# Fitting a minibinder to a DUF1579 protein

The binder covers a face of beta strands and the loops around it on a DUF1579 domain-containing protein from the Terrabacteria group. This surface mixes aliphatic and aromatic side chains with charged ones.

Target sequence: MDDSARKAALQRLEPFIGSWEMEAIFPADPSVVMGGGRCVFEWMQGGQLLIQRIEIPAPEAPDSIGVIAANAGNDSYTQHYFDSRGVVRLYAMTYVDGIWKLLRDSPDFSPLDFWQRFTGTFSDDGDVIRGEWETSSDGSTWKHDFDLVYRRMK

Starting minibinder, 67 residues: MSRADRRERAQLRLLALLLSGYSIDQIIRILQDRGGFDFDPDDFDDPSSKIEAIERLIESGALFIRE

In silico complex, binder last:
């Protein structure tokens, strides 16, 4: 991947930039909501990595960050998650036509015994991301785990 | 700390666990092992049992975020 292709891939992430409120929703009963989280997507100095600064205002919540990088070989991305407990996750990522997808289909730095995927759909005005997390024990059959909704803050 | 405050704090802690990559089923299992909740694992596919487990997590304010 040359510098112009990577620059274009990074520029396509501009809709993420800003401050967001986050809530998780239990799909079997949408009245069960785990809200009150926030995050900021911002460029690292130099514009080469997109940083997600996650804020959960509870004393027991770990400090955490996400990092999105453009994949040099194929116009795709990776997304890392890190927290102060030493949890480290790595997701394959795509972002095409307002659809944000993550996949974890192999052991990462903090292995879980199931696969995970995420599909987040940006609203037309870019102010809401409606996400769905799913798990699989075998990579073929996927179960809905929870919804994760991002709403842009004023 | 009021009941409403404990519930809000529990909701934030559950959100933090979910954002770190745990599944709902895994969180329930952690509670059973550490918090003394006795949920039947075979009921995890039943929506009523999952709702009850989530509500108990929210109400308990349990110190389980290190998982």
């Amino acid at each position: 991947m040359d510098d112009s292709a990577r620059k274009a891939a990074l520029q396509r992430l501009e809709p993420f930039i800003g401050s967001w409120e986050m809530e998780a929703i239990f799909p079997a009963d949408p009245s069960v909501v785990m809200g009150g989280g926030r995050c900021v997507f911002e460029w690292m100095q130099g514009g080469q990595l997109l940083i997600q600064r996650i804020e959960i205002p509870a004393p027991e919540a770990p400090d955490s960050i996400g990092v999105i990088a453009a994949n040099a070989g194929n116009d795709s991305y990776t997304q890392h998650y890190f927290d102060s407990r030493g949890v480290v996750r790595l997701y394959a990522m795509t972002y095409v036509d307002g659809i944000w997808k993550l996949l974890r289909d192999s052991p990462d730095f903090s292995p879980l015994d199931f696969w995970q995927r995420f599909t987040g759909t940006f609203s037309d005005d870019g102010d809401v991301i409606r996400g769905e997390w799913e798990t699989s024990s075998d990579g073929s059959t996927w179960k809905h785990d929870f919804d994760l909704v991002y709403r842009r803050m004023k | 700390m009021s009941r409403a405050d404990r519930r809000e704090r529990a909701q934030l802690r559950l959100l933090a666990l979910l954002l770190s990559g745990y599944s709902i089923d895994q969180i329930i299992r952690i509670l059973q092992d550490r918090g003394g909740f006795d949920f039947d694992p075979d009921d995890f596919d039943d929506p009523s049992s999952k709702i009850e487990a989530i509500e108990r997590l929210i109400e308990s304010g349990a110190l389980f975020i290190r998982e």

Every structure and binding effect described here is a computed prediction, not a measurement.

At the start, binder helix 1 lies across target M34, I56 and the P57–A61 loop. The turn after it meets target R85, R89 and Q116, while helices 2 and 3 reach target F26. Each mutant is compared with the baseline, the best design so far, and its mutations carry forward only if it becomes the new baseline.

## The tail and helix 1

R66E reverses a charge in the binder's C-terminal tail and leaves the modelled interaction about the same. Neither side chain has a steady partner on the target, which probably explains the indifference. Elsewhere, binder F64 gains contact with target E60 and binder L18 loses target M34. The baseline keeps R66.

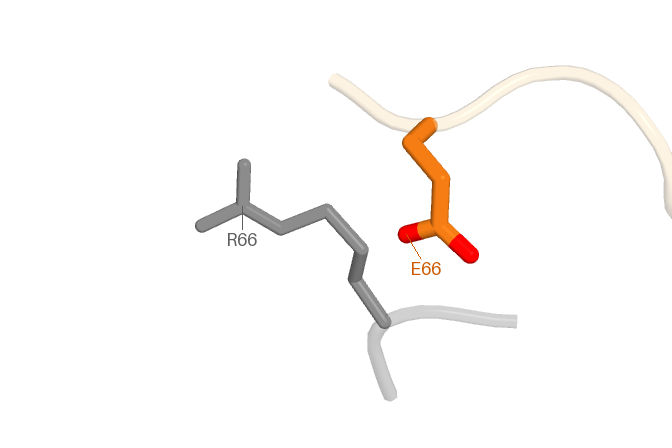
R66E, with the old binder laid onto the new pose; close-ups show old side chains in gray, new ones in orange and target residues in blue, though none is near enough here. In every panel, a dashed line is a polar contact in that particular model; the text goes by what most predictions agree on, which may be fewer bonds.

The double mutant L18V and I51V is expected to be a much weaker binder. In the baseline, L18 of helix 1 rests against target M34 and F146, and I51 of helix 3 against target F26 and D29. Shortening both may leave this patch underfilled, but the mutant cannot be placed reliably, and the two effects cannot be separated.

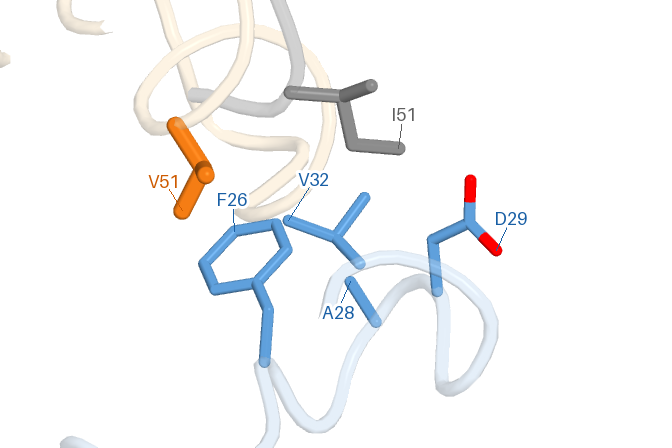
I51V laid onto the earlier design's pose, beside target F26, D29 and V32.

L18W with Q26L scores far below the baseline. Tryptophan adds bulk by target M34 and F146, while leucine replaces a helix 2 glutamine that lies against target F114. No dependable binding pose emerges, so there are no new contacts to show which mutation is responsible.

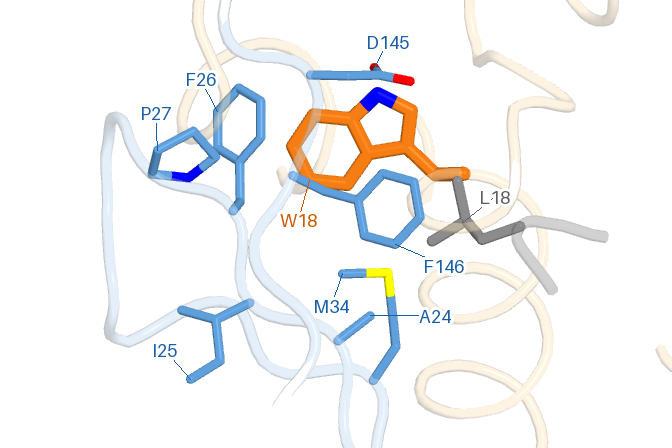
L18W overlaid on the earlier pose, among target A24, F26, M34 and F146.

L12V, in helix 1, is expected to hurt. Leucine spans target G36, I56, P57 and A58, whereas valine keeps only P57. Both are hydrophobic, so the likely cost is reach: valine branches close to the backbone and cannot extend across the same surface.

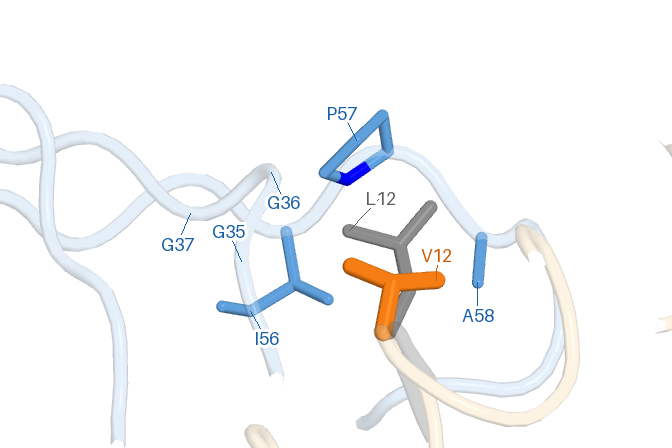
L12V next to target G36, I56, P57 and A58.

With L17Y and G21N, the modelled interaction gets much weaker. Binder L17, in helix 1, only grazes target R85, and the backbone of binder G21 hydrogen-bonds to target Q116 from the turn. The mutant's placement is uncertain. The turn may need glycine's backbone freedom, although the bulkier tyrosine could also be at fault. The starting design remains the baseline.

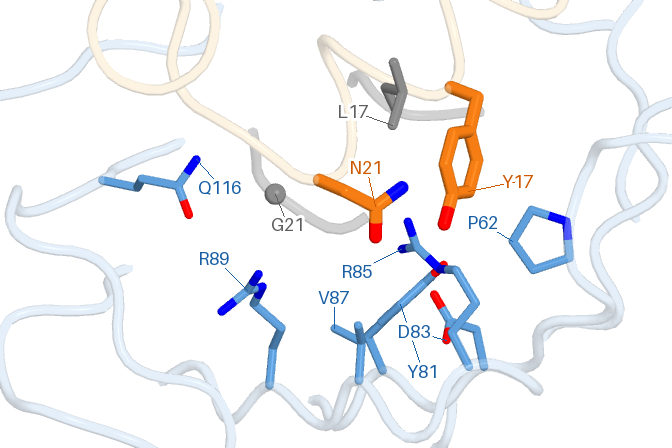
L17Y and G21N superimposed on the earlier pose, near target P62, R85, R89 and Q116.

## Around target D145, F26 and E60

Together, I24T and L63S are expected to help. At the start of helix 2, I24 touches target F26 and makes a backbone hydrogen bond to target D145. Threonine keeps both, adds a side-chain hydrogen bond to D145, and fits against D145 and target F146. Binder K50 trades its F26 contact for a salt bridge to D145, while binder I51 and I54 gain target V32 and M34, respectively.

A hydroxyl beside a carboxylate is a plausible explanation, since binder position 63 has no steady contact before or after, but neither mutation is tested alone. Both enter the baseline.

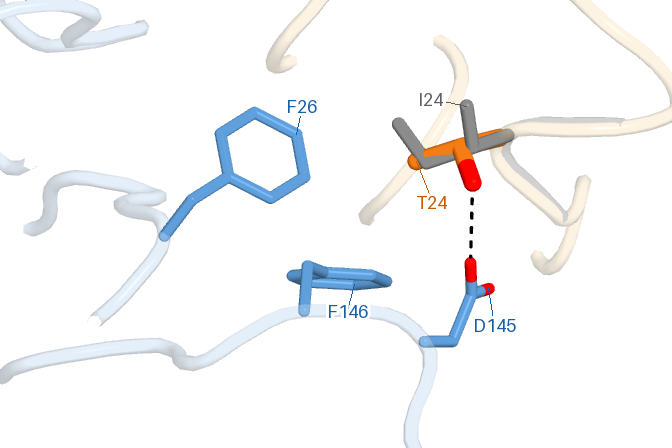
I24T with target F26, D145 and F146.

R13V scores above this baseline and is carried forward. The helix 1 arginine lies along target E60 and forms a salt bridge with it. Valine gives up the bridge but touches both E60 and target A61. Compact packing may be worth more here than a charge pair on a flexible side chain.

Contacts shift along the helix too. Binder R9, L14 and A16 gain target A58, F26 and P62, respectively, while binder L15, L18 and L19 lose target G35, M34 and I56.

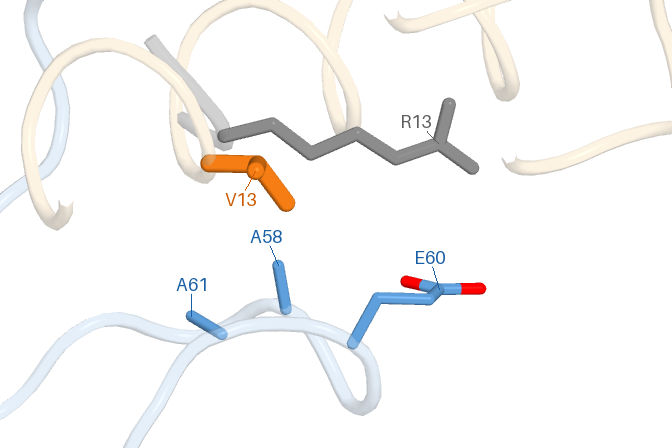
R13V beside target A58, E60 and A61.

Combining L19K with K50E is expected to hurt greatly. Binder L19 sits against the hydrophobic target residues M22 and L148, and K50 of helix 3 again touches target F26 in this baseline. The mutant has no trustworthy pose. Burying lysine's charge could be costly, as could putting glutamate near target D145, but either explanation is an inference.

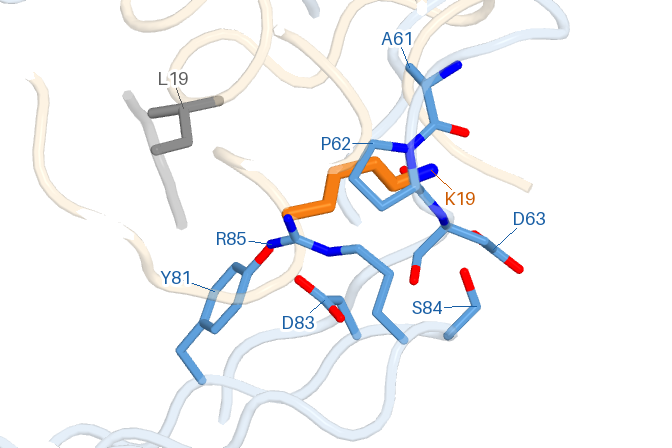
L19K laid onto the earlier pose, with target residues including P62, D63, Y81 and R85.

## Along the target's I56–D63 segment

I65R makes little difference to predicted binding. In the binder's tail, isoleucine touches target P59 and hydrogen-bonds through its backbone to target S84. Arginine keeps that bond, adds hydrogen bonds to the backbone of target P59 and E60, and forms a salt bridge with target D63. The contacts do not explain why this brings no gain. I65 stays.

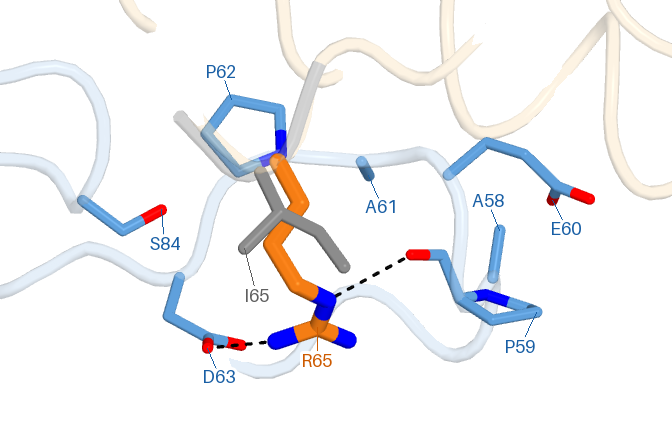
I65R near target P59, E60, D63 and S84.

A16V and L18F, both in helix 1, give a mutant expected to be a far weaker binder. Their partners are unchanged: target I56 and P62 for position 16, and target F26 and F146 for position 18. Nearby, binder L14 and T24 lose F26, and binder Y22 exchanges packing against target R85 for V87. Extra bulk at either position may disturb how the helix sits.

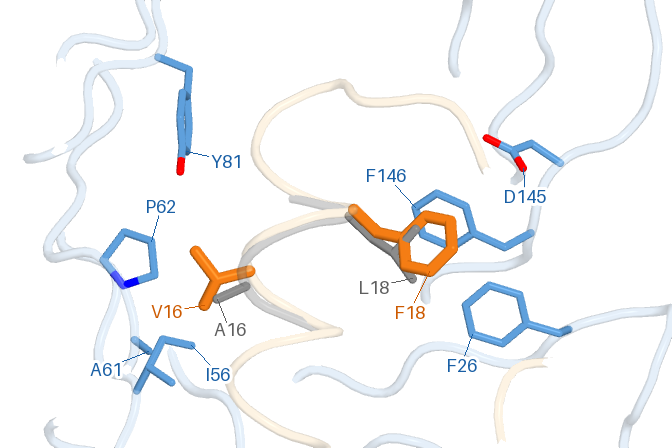
A16V and L18F with target I56, P62, F26 and F146.

The modelled interaction gets weaker with L12M and S63R. Methionine covers the same target residues as leucine, G36 and I56 through A58. In the tail, arginine turns serine's glancing contact with target P59 and E60 into packing, with a hydrogen bond to the P59 backbone. However, binder A16 loses target P62 and binder I65 loses P59. Those losses may outweigh the gain, and either mutation could cause them.

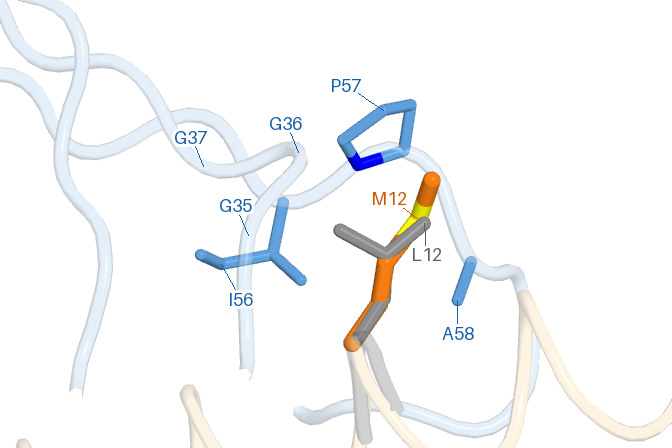
L12M against target G36, I56, P57 and A58.

I58L, in helix 3, scores level with the baseline and is not kept. Both isomers lean on target E60, suggesting that this contact tolerates a change in branching.

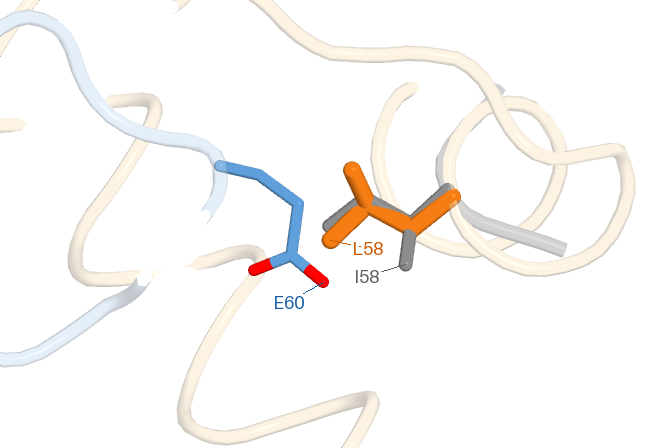
I58L beside target E60.

The mutant with Y22S and I65N is expected to be a stronger binder. In the turn, tyrosine hydrogen-bonds to target R85 and lies against R85 and L112; serine gives these up and only brushes target Q116. In the tail, asparagine keeps the backbone bond to target S84, replaces packing against target P59 with a hydrogen bond to its backbone, and pairs backbone to backbone with target E60. Binder L17 takes over from A16 in touching target P62.

The tail bonds may contribute, but I65R makes similar ones without a benefit, so the credit cannot simply go to asparagine. Both mutations join the baseline.

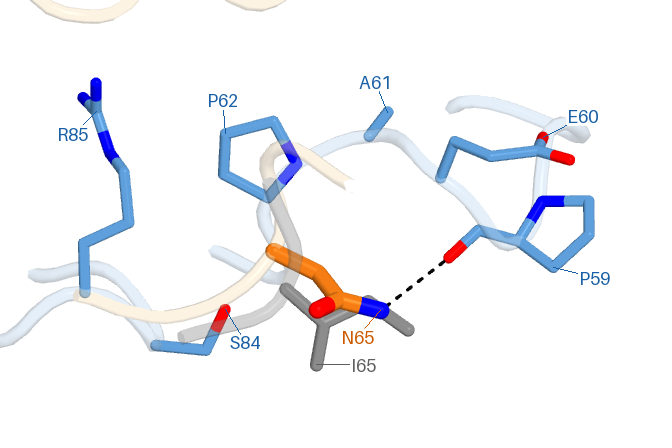
I65N with target P59, E60 and S84.

## The patch at target F26 and F146

L18S is expected to hurt. Leucine touches both target rings, F26 and F146, but serine reaches only F146. Binder T24 also loses F26 and its hydrogen bonds to target D145, although binder F64 gains packing against target E60. A small polar side chain seems a poor match for this aromatic patch, with effects that spread to helix 2.

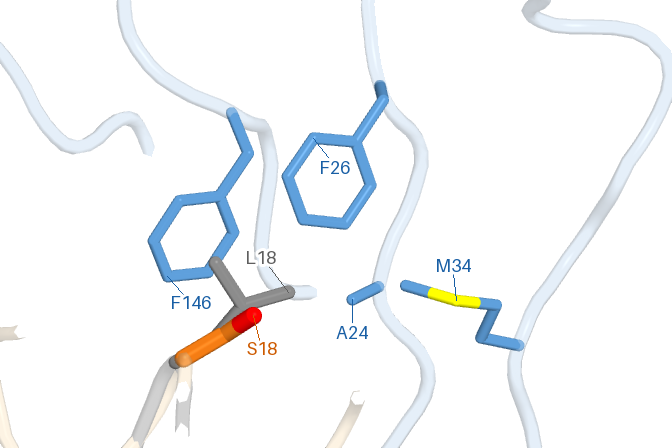
L18S facing target A24, F26, M34 and F146.

L18A paired with D40E scores below the baseline. Alanine keeps target F146 and loses F26, and binder T24 no longer packs against target D145. Binder position 40, in a loop, has no steady target contact with either acid. That makes the shortened side chain at 18 the likelier cause, though it is not isolated here.

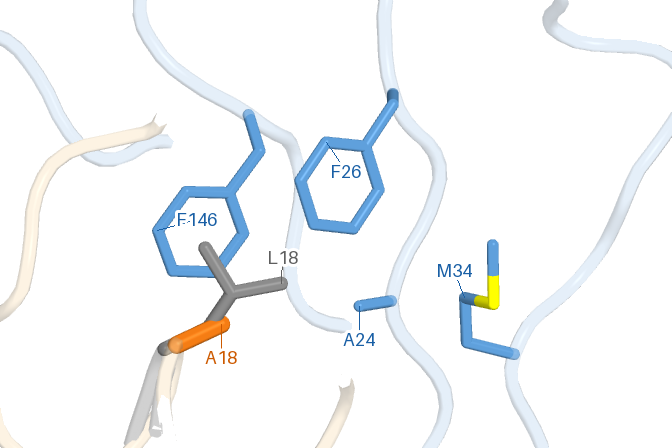
L18A facing target A24, F26, M34 and F146.

With L18W alone, the modelled interaction gets weaker. Tryptophan retains target F26 and F146 and adds target A24 and M34. Yet, as with serine, binder T24 loses F26 and its hydrogen bonds to target D145. Since smaller and larger replacements both fare worse, leucine probably has the shape that fills the patch while letting helix 2 settle beside it. L18 stays.

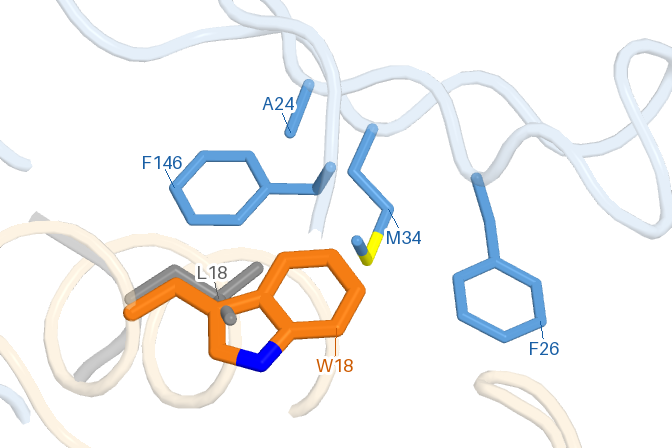
L18W facing target A24, F26, M34 and F146.

## The turn and the flanks of helix 1

G21D with F64S is expected to hurt severely. In the turn, aspartate preserves the backbone bond to target Q116 and adds a salt bridge to target R89. In the tail, serine loses the backbone pairing that F64 makes with target E60. Binder N65 also loses its bonds to target P59 and E60, and binder T24 its packing against target D145. A loosened tail, a strained turn or both may outweigh the new charge pair.

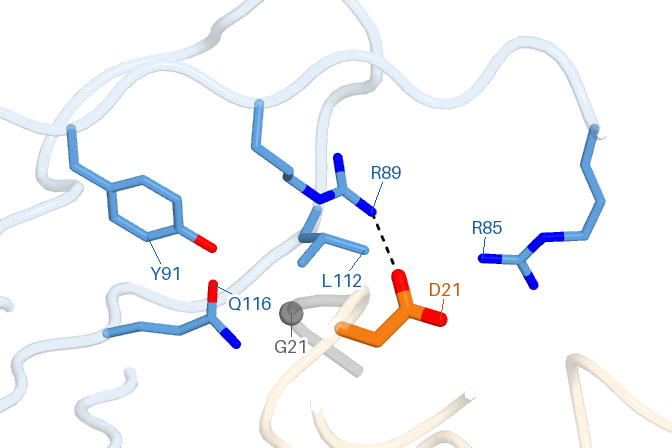
G21D near target R85, R89 and Q116.

V13F scores far below the baseline. Phenylalanine touches target E60 and A61 just as valine does, but its neighbors rearrange. Binder L17 loses target P62, binder F64 trades its backbone bond with E60 for packing, and binder N65 loses its bond to target P59. Binder A16 and L19 gain target A61 and I56, respectively. The ring probably takes up room that the tail needs to lie along this loop.

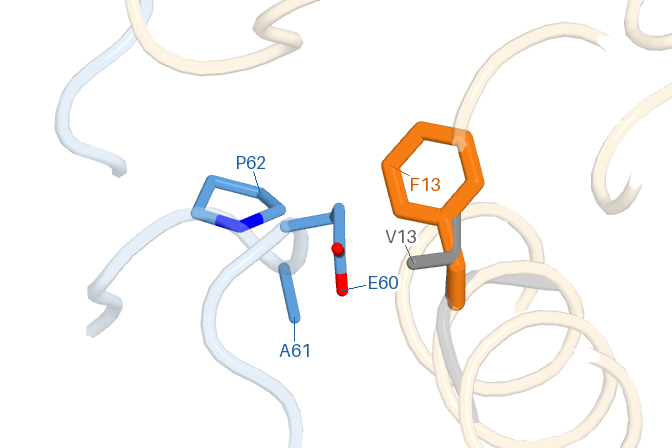
V13F beside target E60, A61 and P62.

Q11E and R34T together leave predicted binding essentially unchanged. In helix 1, Q11 rests on target M34 and hydrogen-bonds to the backbone of target G35, whereas glutamate only skims M34. In helix 2, threonine drops a marginal contact with target R85. Binder L15 picks up target M34, which may offset the losses. Neither mutation is kept.

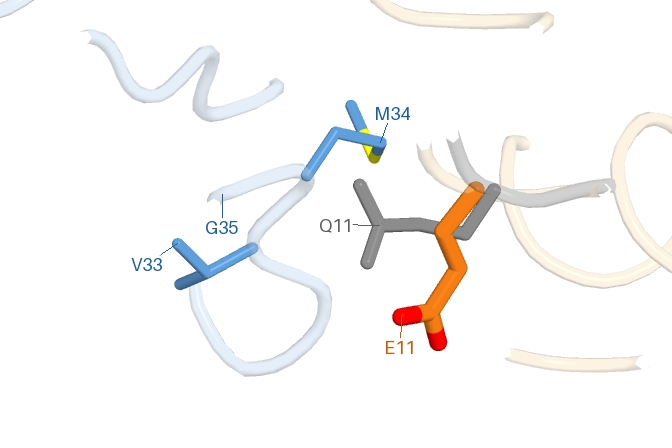
Q11E next to target V33, M34 and G35.

## The whole interface

The best design carries R13V, Y22S, I24T, L63S and I65N. It is expected to be a much stronger binder than the start, and its interface is predicted with confidence.

Final sequence: MSRADRRERAQLVLLALLLSGSSTDQIIRILQDRGGFDFDPDDFDDPSSKIEAIERLIESGASFNRE

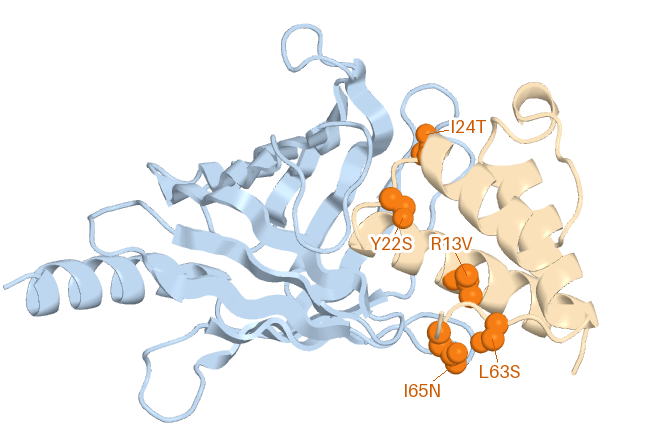
The final complex, with the target in pale blue, the binder in pale orange and side chains that differ from the start as orange spheres.

The predictions favor a helix 1 whose hydrophobic side chains are closely sized to the target. Binder L12 spans target G36 and I56–A58, binder L18 meets target F26 and F146, and binder L19 covers target M22 and L148. At binder position 13, compact valine suits target E60 and A61 better than arginine or phenylalanine. Single mutations support the choices at 12, 13 and 18; the case for keeping binder A16, L19 and G21 rests on double mutants.

Around this core, the favored designs make short-range polar contacts. Binder S20, never varied, bonds to target R85 and R89, and binder G21 to target Q116. Threonine at binder position 24 offers both backbone and hydroxyl to target D145, while the tail at F64 and N65 hydrogen-bonds along target P59, E60 and S84. Both T24 and N65 arrive with a second mutation, so their individual worth remains inferred.

The predictions argue against shortening binder L12, shrinking or enlarging L18, and placing a bulky ring at 13, and more tentatively against a charge at 19 or a replacement for glycine at 21. Added salt bridges and wider packing do not reliably help. What the modelled target favors is a side chain that fills its own site while leaving helix 2 and the tail bonded in place.